A glutamine lay near the middle of this site, on a helix of the target, and several loops of the binder met on it. The target was an HPr family phosphocarrier protein from unclassified Arthrobacter, and the binder was a nanobody of 122 residues. HPr proteins are best known for relaying phosphate during bacterial sugar uptake. Every structure and every binding call below was computed from a modelled interface; none was measured.

Target sequence: MYTRKATVAASVGLHARPAAVFVRAVNQTGLPVTLTKDGTAIVDGRSLLEVMSADFRHGTVVEIAVGTCDADEKAIRKAVDHLADLLHTDLTDPS

Starting nanobody: QVQLVESGGGLVQAGASLRLSCAASGSIKDYKIWSMGWYRQAPGKQRELVAAIIVEINLTNYADSVKGRFTISRDRAKNMVYLQMNSLKPEDTAVYYCNFLILYGKRREFSWGQGTQVTVSS

Predicted complex (target, then binder):
């Protein structure tokens, strides 16, 4: 299973607008994306409630993966890498 | 800021086709588009994703209810996105919104249009 680690760059963590932006991006891929941080339960990246409840703070290293699906393995790798790159940006207010 | 304008909506009979267009414009230079998408919202229902393109990796995704009937496409030169809607059904009746996830500098923004009404009569 392909996985990628990424560090949450958003200063407020994956809460409020940063979480909404990230979760919408996940849903746009159409893939069953999961998030974990070391030693915790798997979080559904498609669920805003779950992502916010997981409390992914600024600087947290999150492991991004895709659960069981029929998608092409190359497409999965590209999507996971692209989502990791998105987490490395500050998803806070665009002003 | 980037402004999005949808067009192409209207009233049609079941089985007909429509093509929605969405153009991006604005004063901000040096932005990149992460994704382009179409959402819809029927009265009393939640806004739902219809189709999206993740631009740099050219990944497309469709809601199950529209697979095989709708096709999302884009014009790279003009920063436009299209939704070709074939075999329309009354349940496709909704306001359709285009949506871009835009990158400029270190910032990210989900930009929305004002929406275009699509009404499909039986």

Residues are numbered sequentially along each chain, not by an antibody scheme. The glutamine was Gln28 of the target. In the starting model, the binder's Ser35, Tyr39 and Asn99 hydrogen-bonded to it, while Ala52, Ile54 and Phe110 packed against it. Nearby, the binder's Trp34, Glu56 and Ile57 covered target His82, and Arg108 in CDR3 reached target Leu86, Thr89 and Leu91.

## Trial 1: leucine 101 to phenylalanine, glutamate 109 to proline

Binding of the target by this binder after leucine 101 to phenylalanine and glutamate 109 to proline was predicted to deteriorate badly, so the starting design stayed in place. Both residues sat in CDR3. Leu101 had lightly touched target Val21, Ala25 and Leu86, and Glu109 had grazed Pro94. The edited loop had no reliable placement. Proline's rigidity may have disturbed the loop, but the two edits were not separated.

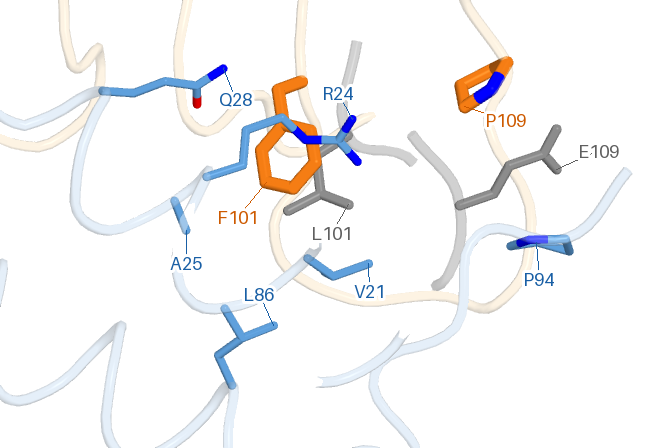
Leucine 101 to phenylalanine and glutamate 109 to proline, old side chains gray, new ones orange, and target Val21, Arg24, Ala25, Gln28, Leu86 and Pro94 blue. Only one of the repeated predictions is pictured each time, with dashes for its possible hydrogen bonds; the text goes by what most predictions agree on, which may be fewer bonds.

## Trial 2: isoleucine 54 to lysine, asparagine 99 to aspartate

Flag on isoleucine 54 to lysine with asparagine 99 to aspartate: possible affinity loss, predicted to be large. The edits were dropped. Ile54 in CDR2 had packed on target Gln28 and Thr29, and Asn99 in CDR3 had hydrogen-bonded to Gln28. No dependable contacts could be read for the replacements. Each edit put a charge where a neutral side chain had fitted, a plausible reason for the loss, though the pair could not be untangled.

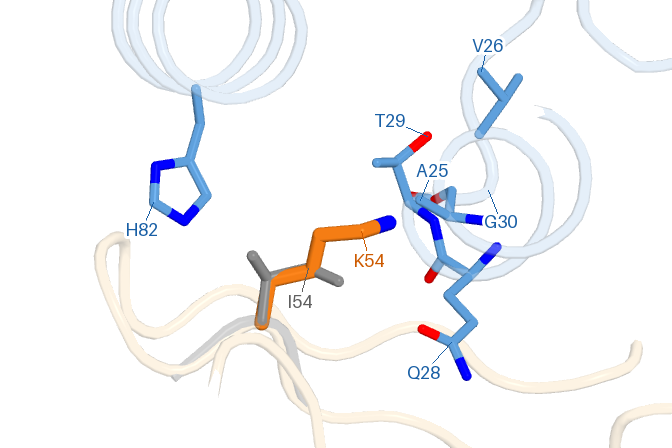
Isoleucine 54 to lysine, with the variant laid onto the earlier design's pose, near target Ala25, Val26, Gln28, Thr29, Gly30 and His82.

## Trial 3: isoleucine 57 to leucine

The check on isoleucine 57 to leucine returned a predicted affinity flag of DOWN, by a wide margin, and isoleucine was kept. Ile57, in CDR2, had packed on target Lys78, Ala79 and His82. The model was not sure where the leucine variant sat. Both side chains are apolar and equal in size, differing only in branching, so the contacts did not explain such a large drop.

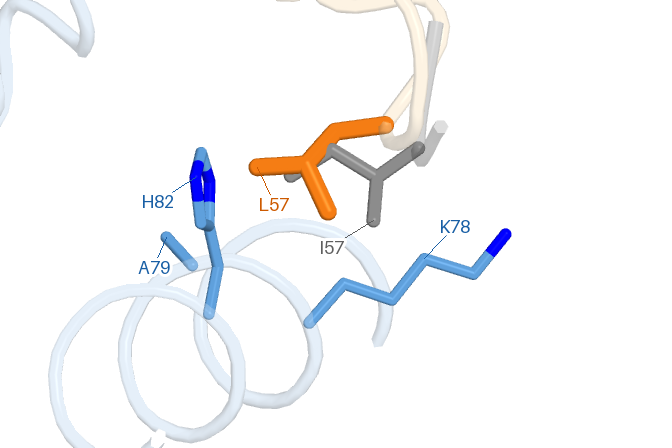
Isoleucine 57 to leucine beside target Lys78, Ala79 and His82.

## Trial 4: glutamate 56 to histidine

Per the model, glutamate 56 to histidine probably impairs recognition of the target, and severely; the starting design remained the best design so far. Glu56 in CDR2 had packed on target His82. With histidine there, the binder's position became uncertain. Losing glutamate's negative charge beside His82 may have mattered.

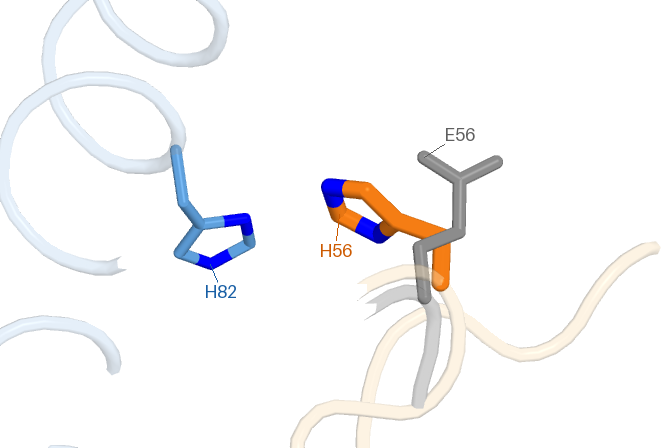
Glutamate 56 to histidine beside target His82.

## Trial 5: asparagine 61 to serine, tyrosine 104 to aspartate

Asparagine 61 to serine with tyrosine 104 to aspartate, compared with the best design so far, was predicted to reduce affinity for the target greatly, and neither edit was carried forward. The side chain of Asn61, in CDR2, had hydrogen-bonded to the backbone of target Asn27 and packed on Thr29 and Gly30. Tyr104, in CDR3, had held no lasting contact. The variant's pose could not be trusted. Serine is shorter than asparagine and may have fallen short of Asn27, but aspartate's share was unknown.

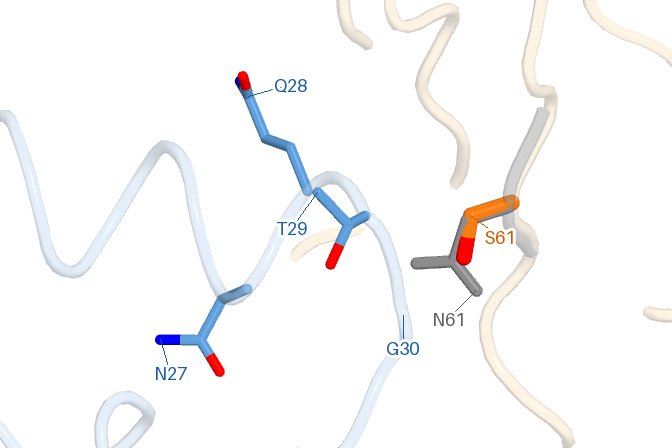
Asparagine 61 to serine, with the variant laid onto the earlier design's pose, near target Asn27, Gln28, Thr29 and Gly30.

## Trial 6: isoleucine 54 to valine, leucine 59 to isoleucine

For the variant with isoleucine 54 to valine and leucine 59 to isoleucine, predicted affinity for the target relative to the best design so far fell sharply, and the edits were set aside. Both residues were in CDR2: Ile54 had packed on target Gln28 and Thr29, and Leu59 on Thr29. The replacements stayed apolar, yet the model lost its confident placement. Valine's smaller size may have left Ile54's place underfilled; the trial did not show which edit did more harm.

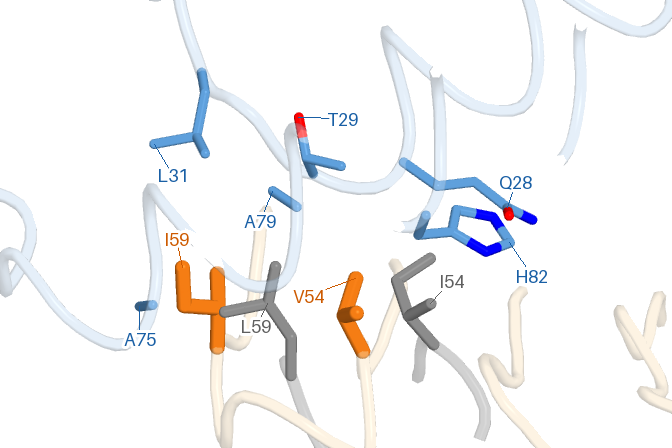
Leucine 59 to isoleucine and isoleucine 54 to valine near target Gln28, Thr29, Leu31, Ala75, Ala79 and His82.

## Trial 7: serine 35 to glycine, tyrosine 104 to phenylalanine

Binding of the target by this binder after serine 35 to glycine and tyrosine 104 to phenylalanine was predicted to deteriorate plainly, so the starting design stood. Ser35 in CDR1 had hydrogen-bonded to target Gln28. In the variant the binder docked differently, and Gly35 merely brushed target Leu49. Residue 104 had no firm contact before or after. Glycine has no side chain to hydrogen-bond with, which may have cost the hold on Gln28, though the edits came together.

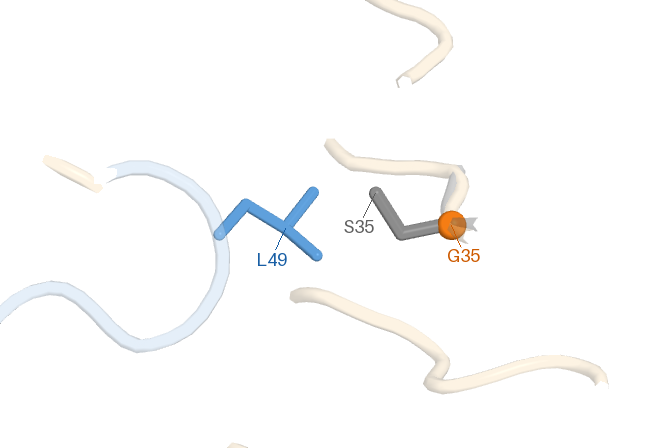
Serine 35 to glycine, with the old binder laid onto the new pose, near target Leu49.

## Trial 8: leucine 59 to methionine

Flag on leucine 59 to methionine: possible affinity loss, again predicted to be large, and leucine was retained. Leu59 in CDR2 had packed on target Thr29. Methionine is apolar too, but longer and more flexible, and the model could not settle the complex. The old contact alone did not explain so steep a fall.

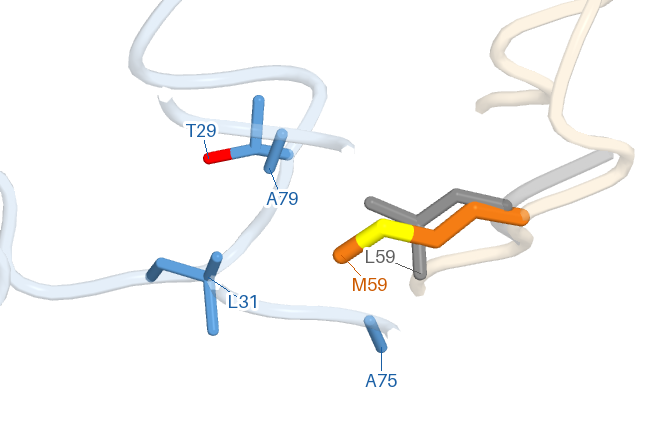
Leucine 59 to methionine near target Thr29, Leu31, Ala75 and Ala79.

## Trial 9: tyrosine 104 to leucine, phenylalanine 110 to leucine

The check on tyrosine 104 to leucine with phenylalanine 110 to leucine gave a predicted affinity flag of DOWN, far below the best design so far, which was left as it was. Both positions lay in CDR3. Phe110 had packed on target Arg24 and Gln28, whereas Tyr104 had touched nothing steadily. No clear pose emerged. Leucine lacks the flat aromatic ring that had covered Arg24, a possible cause, but the trial did not isolate it.

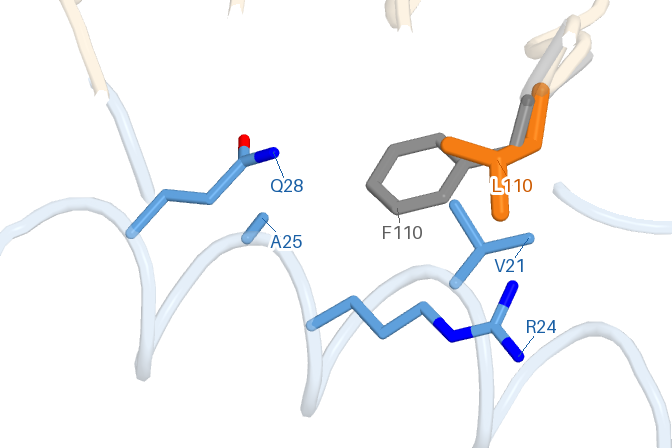
Phenylalanine 110 to leucine, with the variant laid onto the earlier design's pose, near target Val21, Arg24, Ala25 and Gln28.

## Trial 10: tryptophan 34 to glutamate

Per the model, tryptophan 34 to glutamate probably impairs recognition of the target by a large amount, and tryptophan stayed. Trp34 in CDR1 had packed on target Ala25, His82, Leu83 and Leu86 and hydrogen-bonded to His82. The glutamate variant had no well-defined pose. A charged side chain is a poor match for a patch containing alanine and two leucines, which probably contributed.

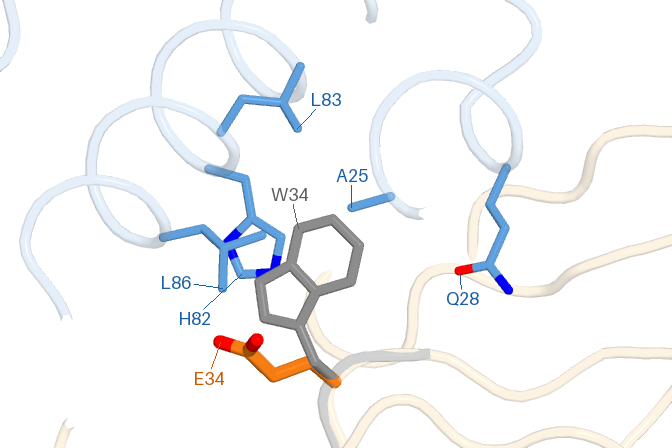
Tryptophan 34 to glutamate, with the variant laid onto the earlier design's pose, near target Ala25, Gln28, His82, Leu83 and Leu86.

## Trial 11: alanine 52 to valine

Alanine 52 to valine, compared with the best design so far, was predicted to reduce affinity for the target greatly, and it was not adopted. Residue 52, in CDR2, packed on target Gln28 both before and after. The binder shifted, however: Trp34 lost its packing on target Ala25 and Leu83, and Glu56 lost His82. Valine's extra bulk may have pushed the binder out of place.

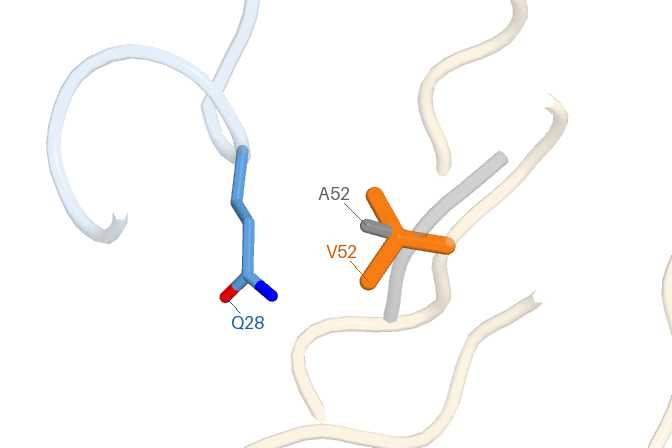
Alanine 52 to valine beside target Gln28.

## Trial 12: arginine 108 to alanine

For the arginine 108 to alanine variant, predicted affinity for the target relative to the best design so far rose by a large margin, and it became the new best. Arg108 in CDR3 had packed on target Leu86, Thr89 and Leu91 and hydrogen-bonded to Thr89. Ala108 gave those up, but its backbone hydrogen-bonded to Thr92, including with that residue's backbone. The binder's Tyr39 and Trp112 also came to pack on target Arg24. The smaller side chain may have let the loop sit closer.

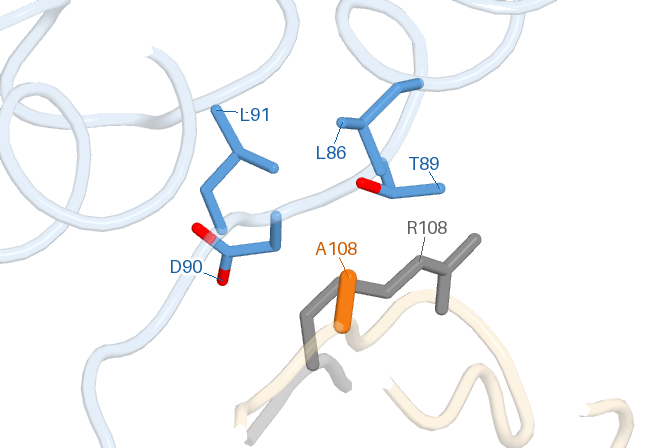
Arginine 108 to alanine near target Leu86, Thr89, Asp90 and Leu91.

## Trial 13: serine 35 to proline

Binding of the target by this binder after serine 35 to proline was predicted to deteriorate severely, leaving the alanine 108 design in front. Ser35 had hydrogen-bonded to target Gln28 from CDR1. The proline variant could not be placed with confidence. Proline's side chain cannot form that hydrogen bond, and its rigid ring may also have strained the loop.

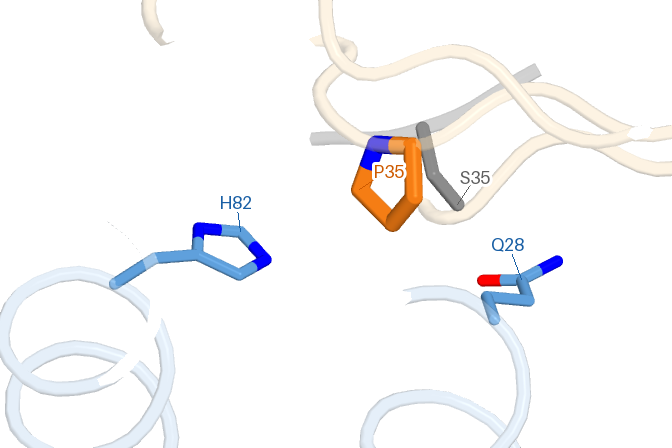
Serine 35 to proline near target Gln28 and His82.

## Trial 14: alanine 108 to methionine

Flag on alanine 108 to methionine: possible affinity loss, predicted to be plain, and alanine was kept. Met108 packed on target Val21, Leu86 and Leu91, but the backbone hydrogen bonds to Thr92 disappeared. Elsewhere, Tyr39 came off target Arg24, Leu101 off Leu86 and Phe110 off Gln28. The longer side chain gained apolar contact, but its size probably kept the loop from its earlier fit.

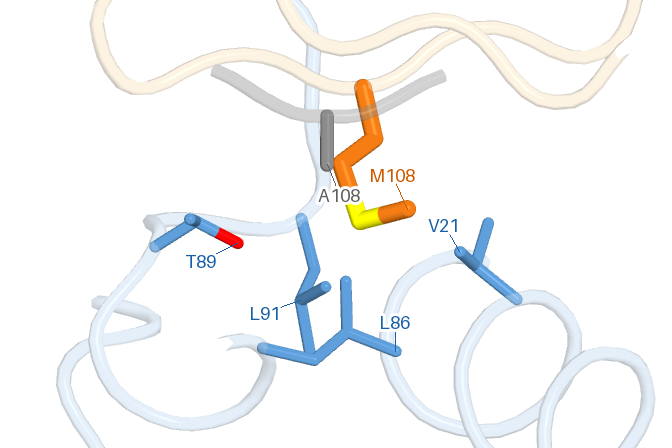
Alanine 108 to methionine near target Val21, Leu86, Thr89 and Leu91.

## Trial 15: leucine 103 to arginine, lysine 106 to glycine

The check on leucine 103 to arginine with lysine 106 to glycine gave a predicted affinity flag of FLAT, and the best design so far was unchanged. Both were CDR3 positions. Leu103 had skimmed target Leu86; Arg103 instead lightly met Asp85 and Thr89. Residue 106 kept its backbone-to-backbone hydrogen bond with target Asp90, which did not depend on lysine's side chain and may explain the tolerance.

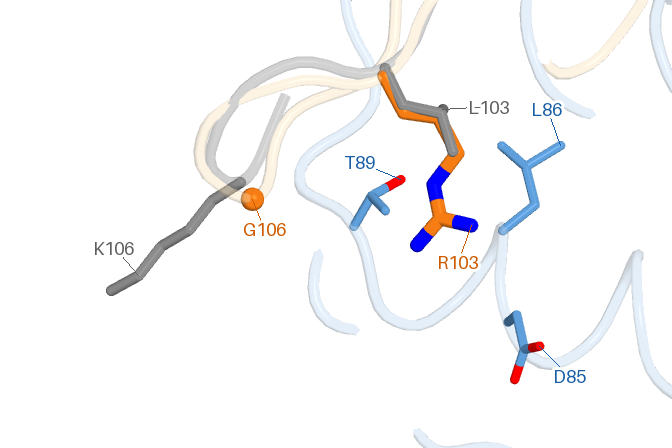
Lysine 106 to glycine and leucine 103 to arginine near target Asp85, Leu86 and Thr89.

## Trial 16: leucine 59 to methionine, lysine 106 to glycine

Per the model, leucine 59 to methionine with lysine 106 to glycine probably leaves recognition of the target intact, and neither edit was carried forward. Met59 kept Thr29 of the target and added packing on Leu31, Ala75 and Ala79, while Gly106 held the backbone bond to Asp90. The apolar additions brought no predicted gain. Why methionine was tolerated here but not in the starting design was unclear; the background differed, and so did residue 106.

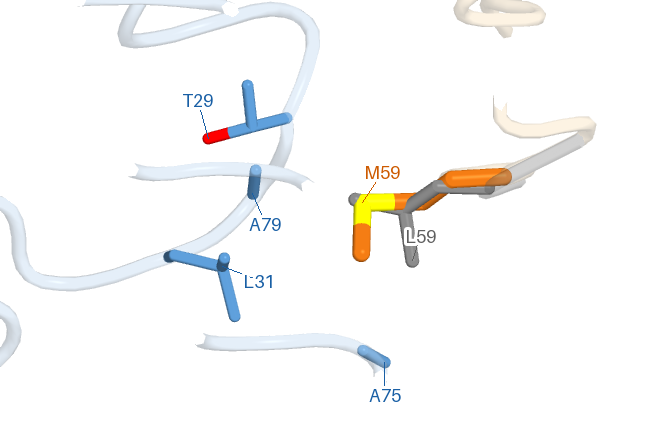
Leucine 59 to methionine near target Thr29, Leu31, Ala75 and Ala79.

## Trial 17: tyrosine 104 to arginine

Tyrosine 104 to arginine, compared with the best design so far, was predicted to preserve affinity for the target, and tyrosine stayed. Neither side chain made a lasting contact from this CDR3 position, which fits the level result.

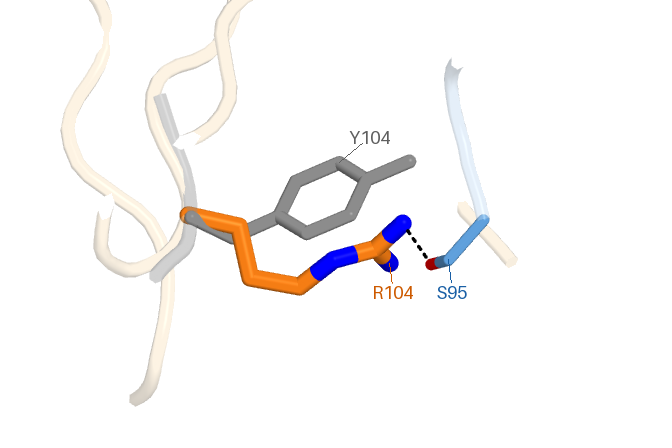
Tyrosine 104 to arginine near target Ser95.

## Trial 18: tyrosine 104 to arginine, glutamate 109 to glycine

For the variant with tyrosine 104 to arginine and glutamate 109 to glycine, predicted affinity for the target relative to the best design so far rose plainly, and both edits were carried forward. Arg104's side chain now hydrogen-bonded to the backbone of target Ser95. Glu109 had only grazed Thr92; Gly109 lightly touched Thr92, Asp93 and Pro94. The binder's Tyr31, Ile102 and Arg107 also gathered on Pro94. Glycine's small size and flexibility may have let the loop settle there. Arginine alone had brought no gain, but glycine was never tried alone.

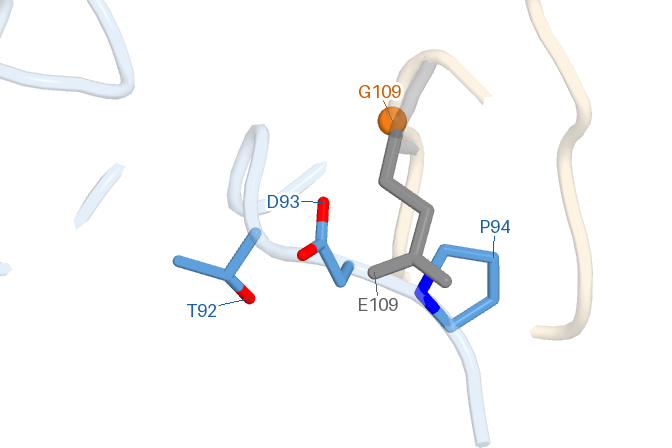
Glutamate 109 to glycine near target Thr92, Asp93 and Pro94.

## Trial 19: tryptophan 34 to leucine

Binding of the target by this binder after tryptophan 34 to leucine was predicted to remain comparable, so tryptophan was kept. Trp34 had packed on target Ala25, His82, Leu83 and Leu86, with hydrogen bonds to His82 and its backbone. Leu34 only skimmed His82 and Leu86, and Ala108 lost its packing on Leu91. Leucine stayed apolar, but the contacts did not explain how so much could be lost at so little predicted cost.

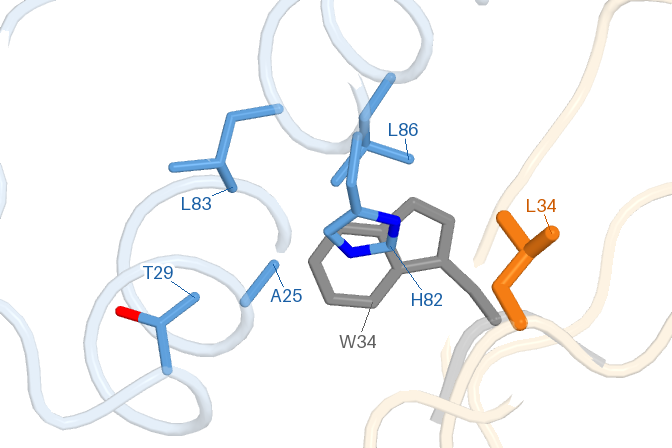
Tryptophan 34 to leucine near target Ala25, Thr29, His82, Leu83 and Leu86.

## What this target wanted from a binder

The best design overall was the one from trial 18, carrying arginine 108 to alanine, tyrosine 104 to arginine and glutamate 109 to glycine. It was predicted to bind far better than the start.

Best design: QVQLVESGGGLVQAGASLRLSCAASGSIKDYKIWSMGWYRQAPGKQRELVAAIIVEINLTNYADSVKGRFTISRDRAKNMVYLQMNSLKPEDTAVYYCNFLILRGKRAGFSWGQGTQVTVSS

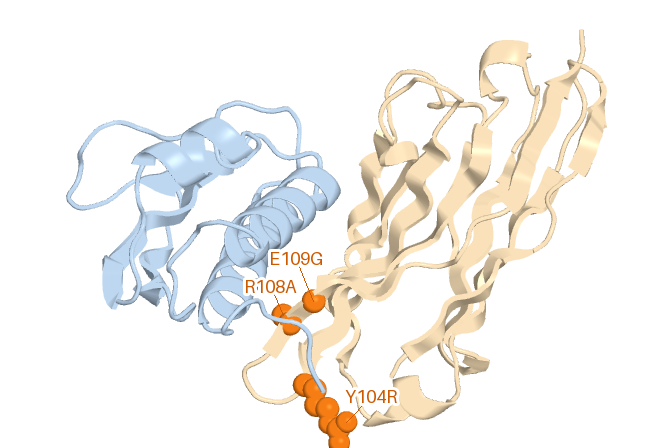
The whole final complex, target pale blue and binder pale orange, with the side chains that differ from the start as orange spheres.

The predictions favored a small residue at 108, where alanine outdid both arginine and methionine and the loop's backbone could bond to target Thr92. They also favored arginine 104 together with glycine 109, beside Pro94 and Ser95, though glycine's own share was not isolated.

Around Gln28, they favored keeping serine at 35, since glycine (in a pair) and proline both lost ground, and a small alanine at 52. Asn99 and Phe110 also met Gln28, but each was tested only in a pair. Around His82, they favored glutamate at 56 and isoleucine at 57. Position 34 looked apolar by preference: glutamate failed in the starting design, while leucine held level in a later one.

Along Thr29, apolar side chains suited 54 and 59, and Asn61 reached the backbone of Asn27 and Gln28, though evidence at 54 and 61 came only from paired edits. Methionine at 59 gave mixed results. Position 106 tolerated glycine in two pairs, as its bond to Asp90 came from the backbone.

What the predictions warned against was bulk at 52 and 108, charge at 34, and proline at 35. Most of the steep losses arose in the starting design, so some might prove milder in the final one.